Side-chain replacements in a minibinder against a DsrE family protein

The target was a DsrE family protein from a Euryarchaeota archaeon.

Target sequence: MAKALFLILTGKENAARADLGLISASRSVERKRYDDLKVVFFGASEEYITELSGPALDAFKILYNAGAVDSACIAVAERLGKKEKLESMGIKLLPSGERIAHYVNDGYQVISF

Starting binder sequence: NIDIEELIEDARFLLKLYDKEIKAGEKRYKKTGDQDAKAAVKELNVKKKQLKKILPETEEELKAEKAAQ

The two are predicted to dock like this:
């Protein structure tokens, strides 16, 4: 089976797509669709995930508890003023370019939302 | 190599979750006048509409998408 990197880019401007990314990732983990699954947040999603409720929040918690949440982009989190909030949620703040390259070089297939 | 059928199933699952939350929010608003429930229902209906635009509506459309995969 493949290894997957779920890259969630969209936020409030296309919240249904961000929600689908979270739901699909969480169901993929629960159903073991991949040998490994990691999630990286980059862009508008970094603010959106601080405001999650309902099904999207439930999906996020599944991913977090499974150890699937890798990081959000530190530069974007600082620019958006969300650094402290994201850290309080337990999300690592890392350079997304380096994280994406790491997973791609390690054979992960990228799926973006 | 995303399996489109699995993504469609995930999206339909999310639609069911939206419908459940909408129904609960509508009931709460009708019972108590809860303005936060009203706002949440409005937001969920926007999301539902967005998601439905990209889903096959008939078995024929679904079969065509699977064949094109």
């Amino acid at each position: 089976m493949a290894k997957a990197l779920f890259l969630i880019l969209t936020g409030k401007e296309n919240a249904a797509r961000a929600d689908l990314g979270l739901i699909s990732a969480s169901r993929s983990v629960e159903r073991k669709r991949y040998d490994d699954l990691k999630v990286v947040f980059f862009g508008a999603s970094e603010e959106y995930i601080t405001e999650l409720s309902g099904p999207a929040l439930d999906a996020f918690k599944i991913l977090y508890n499974a150890g699937a949440v890798d990081s959000a982009c530190i530069a974007v989190a600082e620019r958006l003023g969300k650094k402290e909030k994201l850290e309080s949620m337990g999300i690592k703040l890392l350079p997304s370019g380096e994280r994406i390259a790491h997973y791609v070089n390690d054979g992960y297939q990228v799926i973006s939302f | 190599n995303i399996d489109i059928e699995e993504l469609i199933e995930d999206a339909r699952f999310l639609l069911k979750l939206y419908d459940k939350e909408i129904k609960a929010g509508e009931k709460r608003y009708k019972k108590t006048g809860d303005q936060d429930a009203k706002a949440a229902v409005k937001e969920l209906n926007v999301k539902k509409k967005q998601l439905k635009k990209i889903l096959p509506e008939t078995e024929e459309e679904l079969k065509a998408e699977k064949a094109a995969q």

All structures and changes in binding described here were predicted by computation, and none was measured.

1. The first step was I2->R, in the binder's N-terminal loop, where isoleucine packed against target I111. The variant ranked worse than the starting design, which remained the reference. Arginine found no stable contact, probably because its charged side chain was poorly suited to this hydrophobic spot on a target strand.

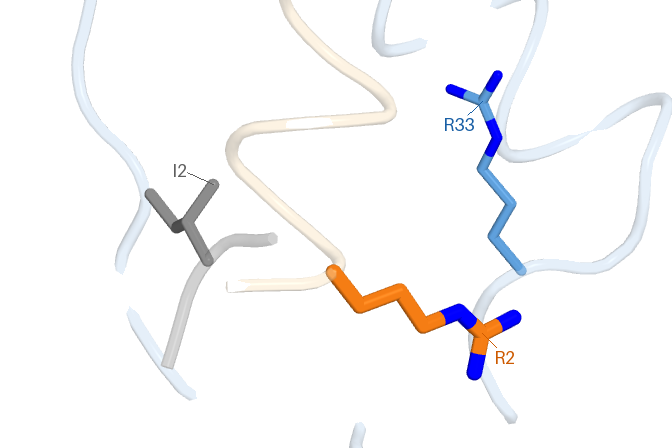
I2->R near target R33, with the old binder laid onto the new pose; in close-ups the old side chain is gray, the new one orange and target residues blue. In every panel, a dashed line is a polar contact in that particular model; the text follows the consensus of the predictions, so the two can differ.

2. Y18->Q replaced a tyrosine in the binder's first helix that lay against target D19 and hydrogen-bonded to it. The variant was a far poorer predicted binder and was dropped. Glutamine only grazed target P55. Binder A11 and L14 also lost target L20, and binder Q50 lost its hydrogen bond to the backbone of target A16, suggesting that the tyrosine helped to seat both helices.

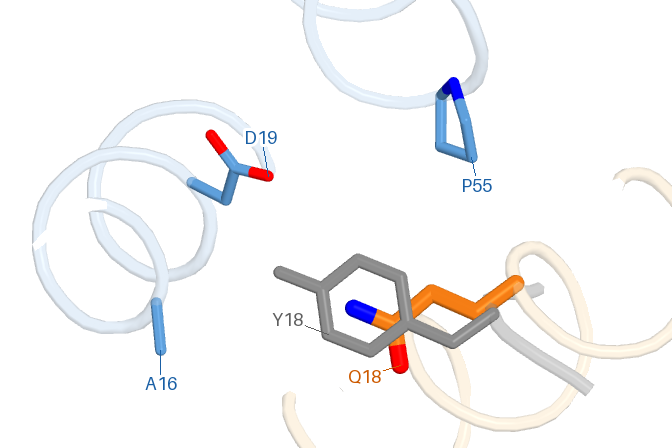
Y18->Q with target A16, D19 and P55.

3. I2->W and Y18->R together replaced the binder residues touching target I111 and D19, respectively. The pair was strongly disfavored by the calculation and was discarded. No reliable binding arrangement emerged, so the contacts offered no explanation, and neither replacement could be singled out.

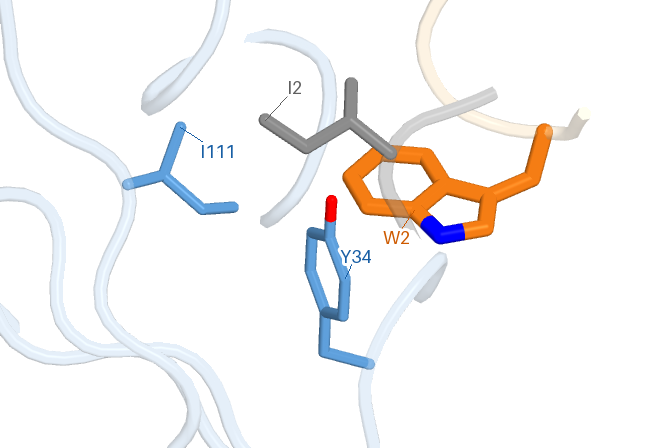
I2->W with target Y34 and I111, the variant laid onto the earlier design's pose.

4. L7->I and R12->K both lay in the binder's first helix, where L7 rested on target F113 and R12 had no lasting contact. The variant was a better predicted binder and became the reference. I7 reached target I111 as well as F113, while K12 stayed off the interface. Binder N1 gained a hydrogen bond to target Q109, I2 packed against that same residue, and binder Q50 met target N14. The branched isoleucine may have fitted the hydrophobic strand surface better, although the two replacements were not tested separately.

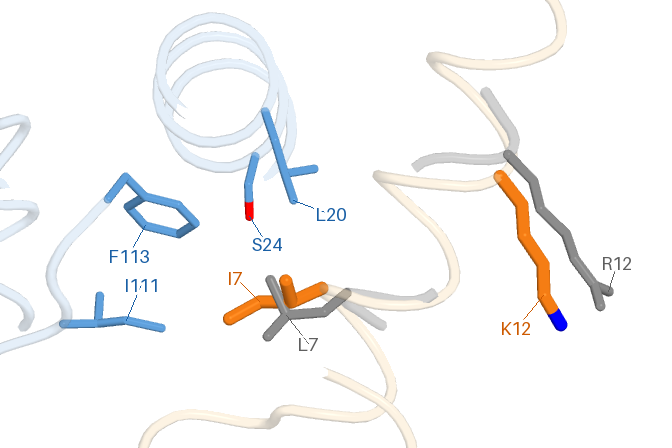
L7->I and R12->K with target L20, S24, I111 and F113.

5. T58->Y altered a position in the binder's second helix that had made no persistent contact with the target. The replacement was predicted to be beneficial and was carried into the reference alongside I7 and K12. Tyrosine packed against target L20, and neighboring binder E57 formed a salt bridge with target R17. The ring probably covered hydrophobic surface beyond the reach of threonine.

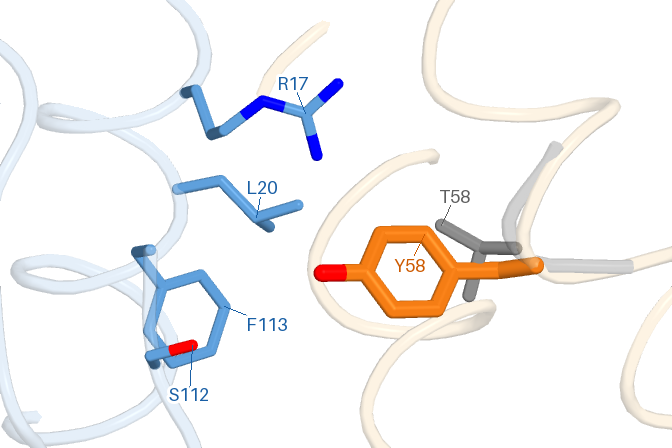
T58->Y with target R17, L20, S112 and F113.

6. E6->W removed a first-helix glutamate that packed against target R33 and formed a salt bridge with it. The change was predicted to be neutral and was not kept. Tryptophan lay against target R33 and Y34, and binder E9 gained a salt bridge to target R27. Binder I7 recovered its contact with target F113, which had lapsed in the reference. These gains may have offset the lost charge pair.

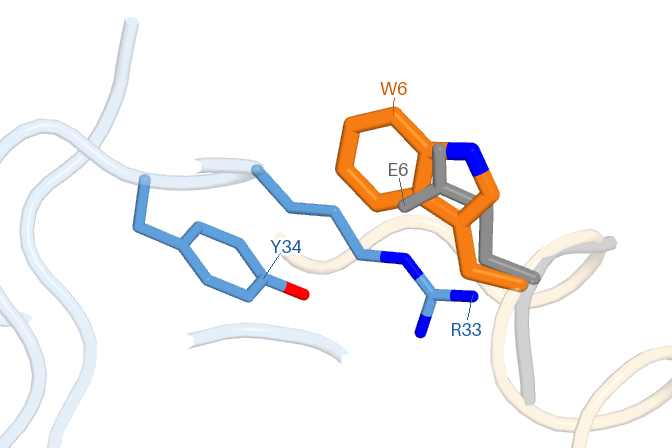
E6->W with target R33 and Y34.

7. D3->I replaced a binder loop residue that only brushed target Y34. The variant ranked about level with the reference, which stayed in place. I3 settled on target I111 and binder I7 gained target L20 and F113, but binder I2 lost target Y34, Q109 and I111. One isoleucine appeared to have taken over from its neighbor, with little net effect.

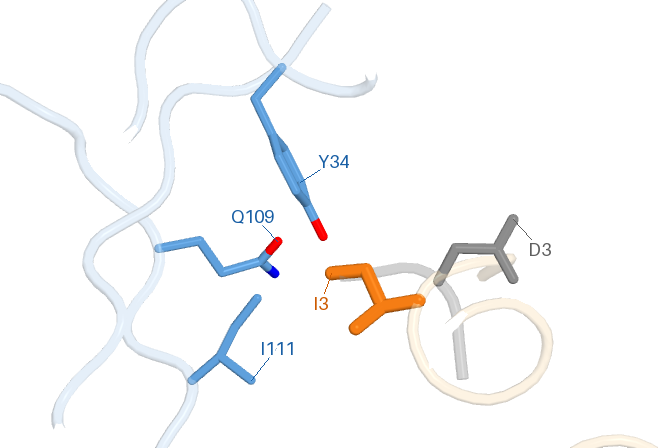
D3->I with target Y34, Q109 and I111.

8. N1->D was combined with E6->Y. In the reference, binder N1 made only glancing contact with target A2 and Q109, while E6 was paired with target R33. The calculation favored neither design, and the reference was retained. D1 hydrogen-bonded to Q109, and Y6 kept the packing on R33 without the salt bridge. Binder I7 gained target L20 and F113, and binder E9 paired with target R27, again suggesting an even exchange of interactions.

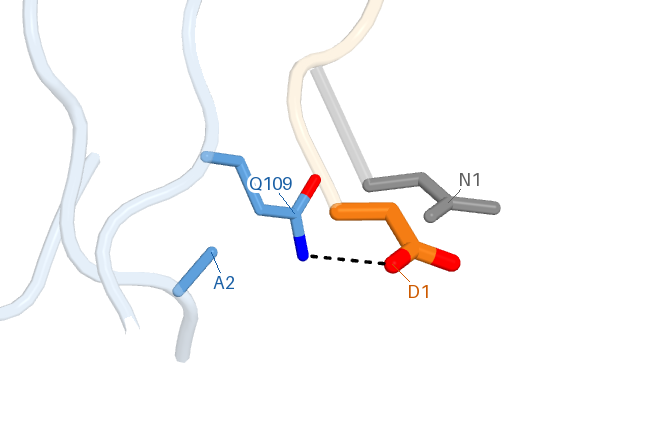
N1->D with target A2 and Q109.

9. E6->W and F13->W changed first-helix residues that contacted target R33 and R27, respectively. The pair was predicted to be neutral and was set aside. W6 behaved as in step 6, with the same gains at binder I7 and E9, while W13 extended to target I23 as well as R27. The larger ring seemed to be accommodated without adding anything useful.

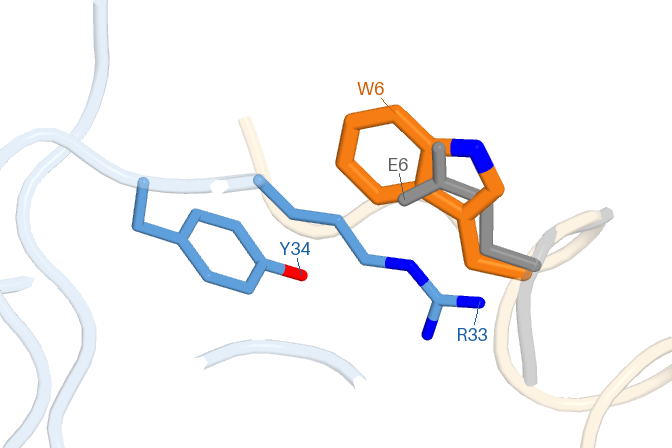
E6->W with target R33 and Y34.

10. E21->L replaced a first-helix glutamate that rested on target P55. The variant ranked much the same as the reference and was not adopted. Leucine also rested on P55, while binder Y18 lost its packing against target D19. Any advantage of a nonpolar partner for the proline may have been cancelled by that loss.

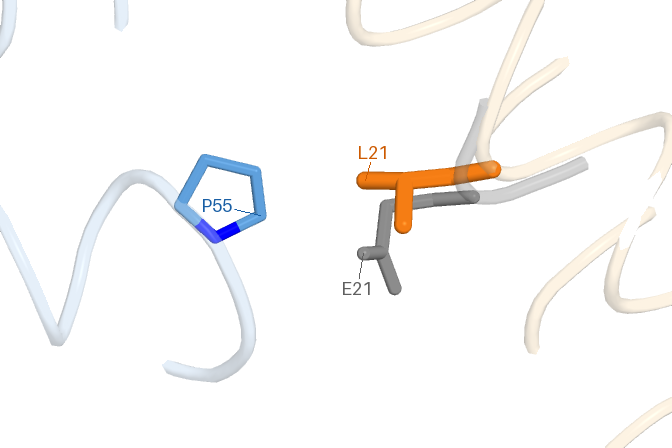
E21->L with target P55.

11. K27->R exchanged basic residues at a position in the binder's first helix with no sustained target contact. Predicted binding was essentially unchanged, as was the reference. The arginine likewise stayed clear of the target, which probably explained the lack of effect.

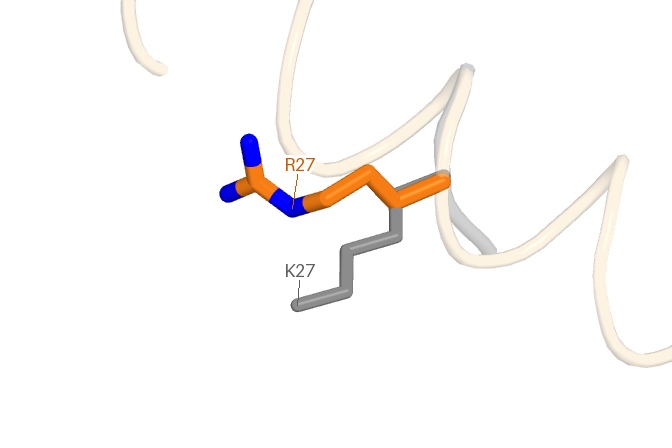
Binder K27->R, with no target residue close enough to be drawn.

12. L14->Q put a polar side chain in the binder's first helix where leucine packed against target D19, L20 and I23. The replacement was predicted to be neutral, and leucine was retained. Glutamine preserved those contacts and hydrogen-bonded to the backbone of target A16 and L20, which plausibly paid for placing an amide in the interface.

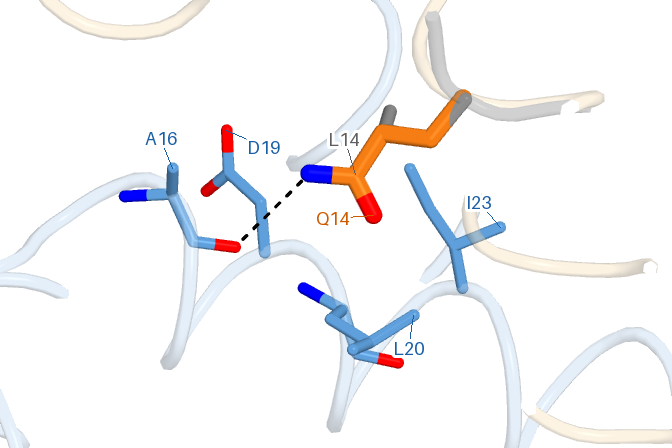
L14->Q with target A16, D19, L20 and I23.

13. E57->Q removed the charge from the second-helix residue that formed a salt bridge with target R17. The variant was neither favored nor disfavored and did not displace the reference. Glutamine hydrogen-bonded to R17 instead, so an uncharged polar partner appeared sufficient.

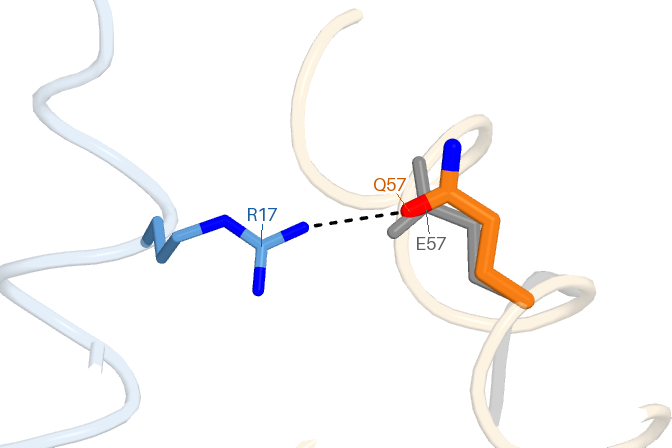
E57->Q with target R17.

14. E6->W and E9->D altered two acidic residues of the binder's first helix, E6 having formed a salt bridge with target R33, and E9 with target R31 and R33. The variant ranked about equally with the reference and was not carried forward. W6 again lay against target R33 and Y34, while the shorter D9 only skimmed target R27. These salt bridges therefore seemed dispensable, at least with tryptophan present.

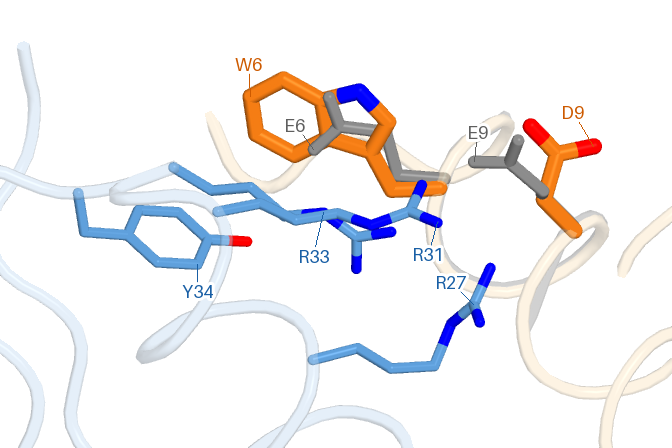
E6->W and E9->D with target R27, R31, R33 and Y34.

15. Y18->H placed a smaller ring where the binder's tyrosine packed against and hydrogen-bonded to target D19. The variant was a poorer predicted binder and was dropped. Histidine held no stable contact, binder L14 lost target L20, and binder Q50 lost target N14 and its hydrogen bond to the backbone of target A15. Like glutamine, histidine probably lacked the reach that let the tyrosine hydroxyl engage D19.

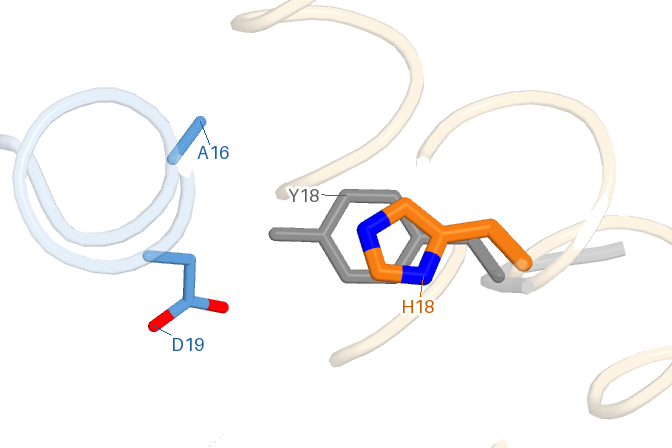
Y18->H with target A16 and D19.

16. D3->I and F13->W were combined, replacing binder residues that lightly touched target Y34 and packed on target R27, respectively. The pair was predicted to be neutral, leaving the reference as it was. I3 again took over target I111 as binder I2 lost its contacts, and W13 spanned target I23 and R27. Binder I7 gained target L20 and F113, and binder E9 paired with target R27. As in steps 7 and 9, the rearranged contacts seemed to be worth no more than the originals.

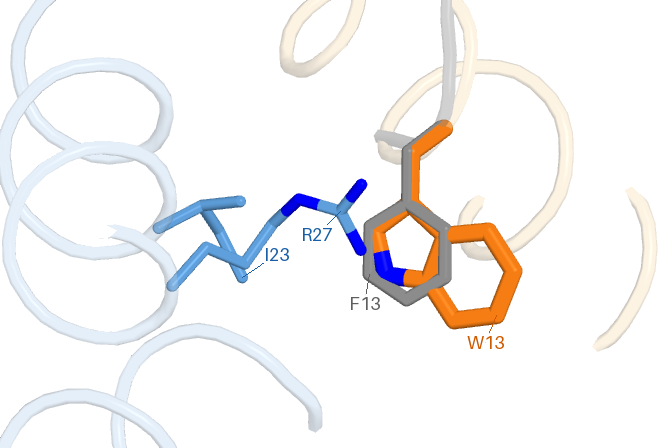
F13->W with target I23 and R27.

The best design was the reference from step 5, carrying L7->I, R12->K and T58->Y. It was a far better predicted binder than the starting design, and its interface was modelled with confidence.

Final binder sequence: NIDIEEIIEDAKFLLKLYDKEIKAGEKRYKKTGDQDAKAAVKELNVKKKQLKKILPEYEEELKAEKAAQ

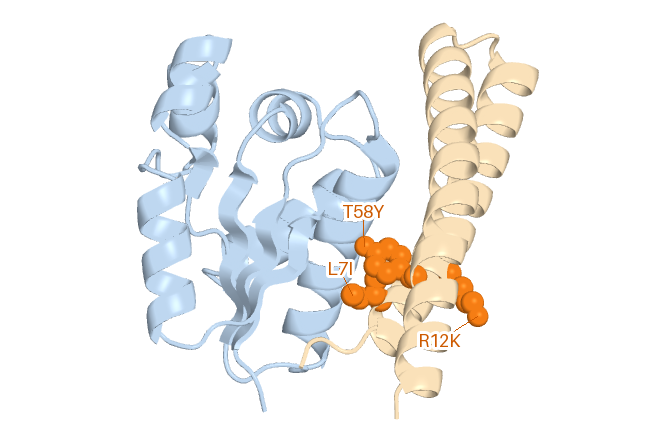
The final complex, with the target pale blue, the binder pale orange and side chains differing from the start as orange spheres.

Against this target, the predictions favored tyrosine at binder position 18 to engage target D19, and tyrosine at 58 to cover target L20. They also favored hydrophobic cover for target I111, supplied by binder I2 and I7, although I7 was only tested together with K12 and an isoleucine at 3 could stand in for I2. Binder position 14 accepted leucine or glutamine against target D19, L20 and I23.

Other modelled contacts came from binder residues that were never varied, so their requirements remained untested: D10 with target S24, R27 and R33, K47 with target D19 and Y48, and Q50 with the backbone of target A15 and A16. The salt bridges from binder positions 6, 9 and 57 could be exchanged for other contacts without predicted cost, while larger rings at 6 and 13 and leucine at 21 brought no gain. The predictions argued against arginine at position 2 and against giving up Y18, whether for histidine or, most of all among the single replacements, for glutamine.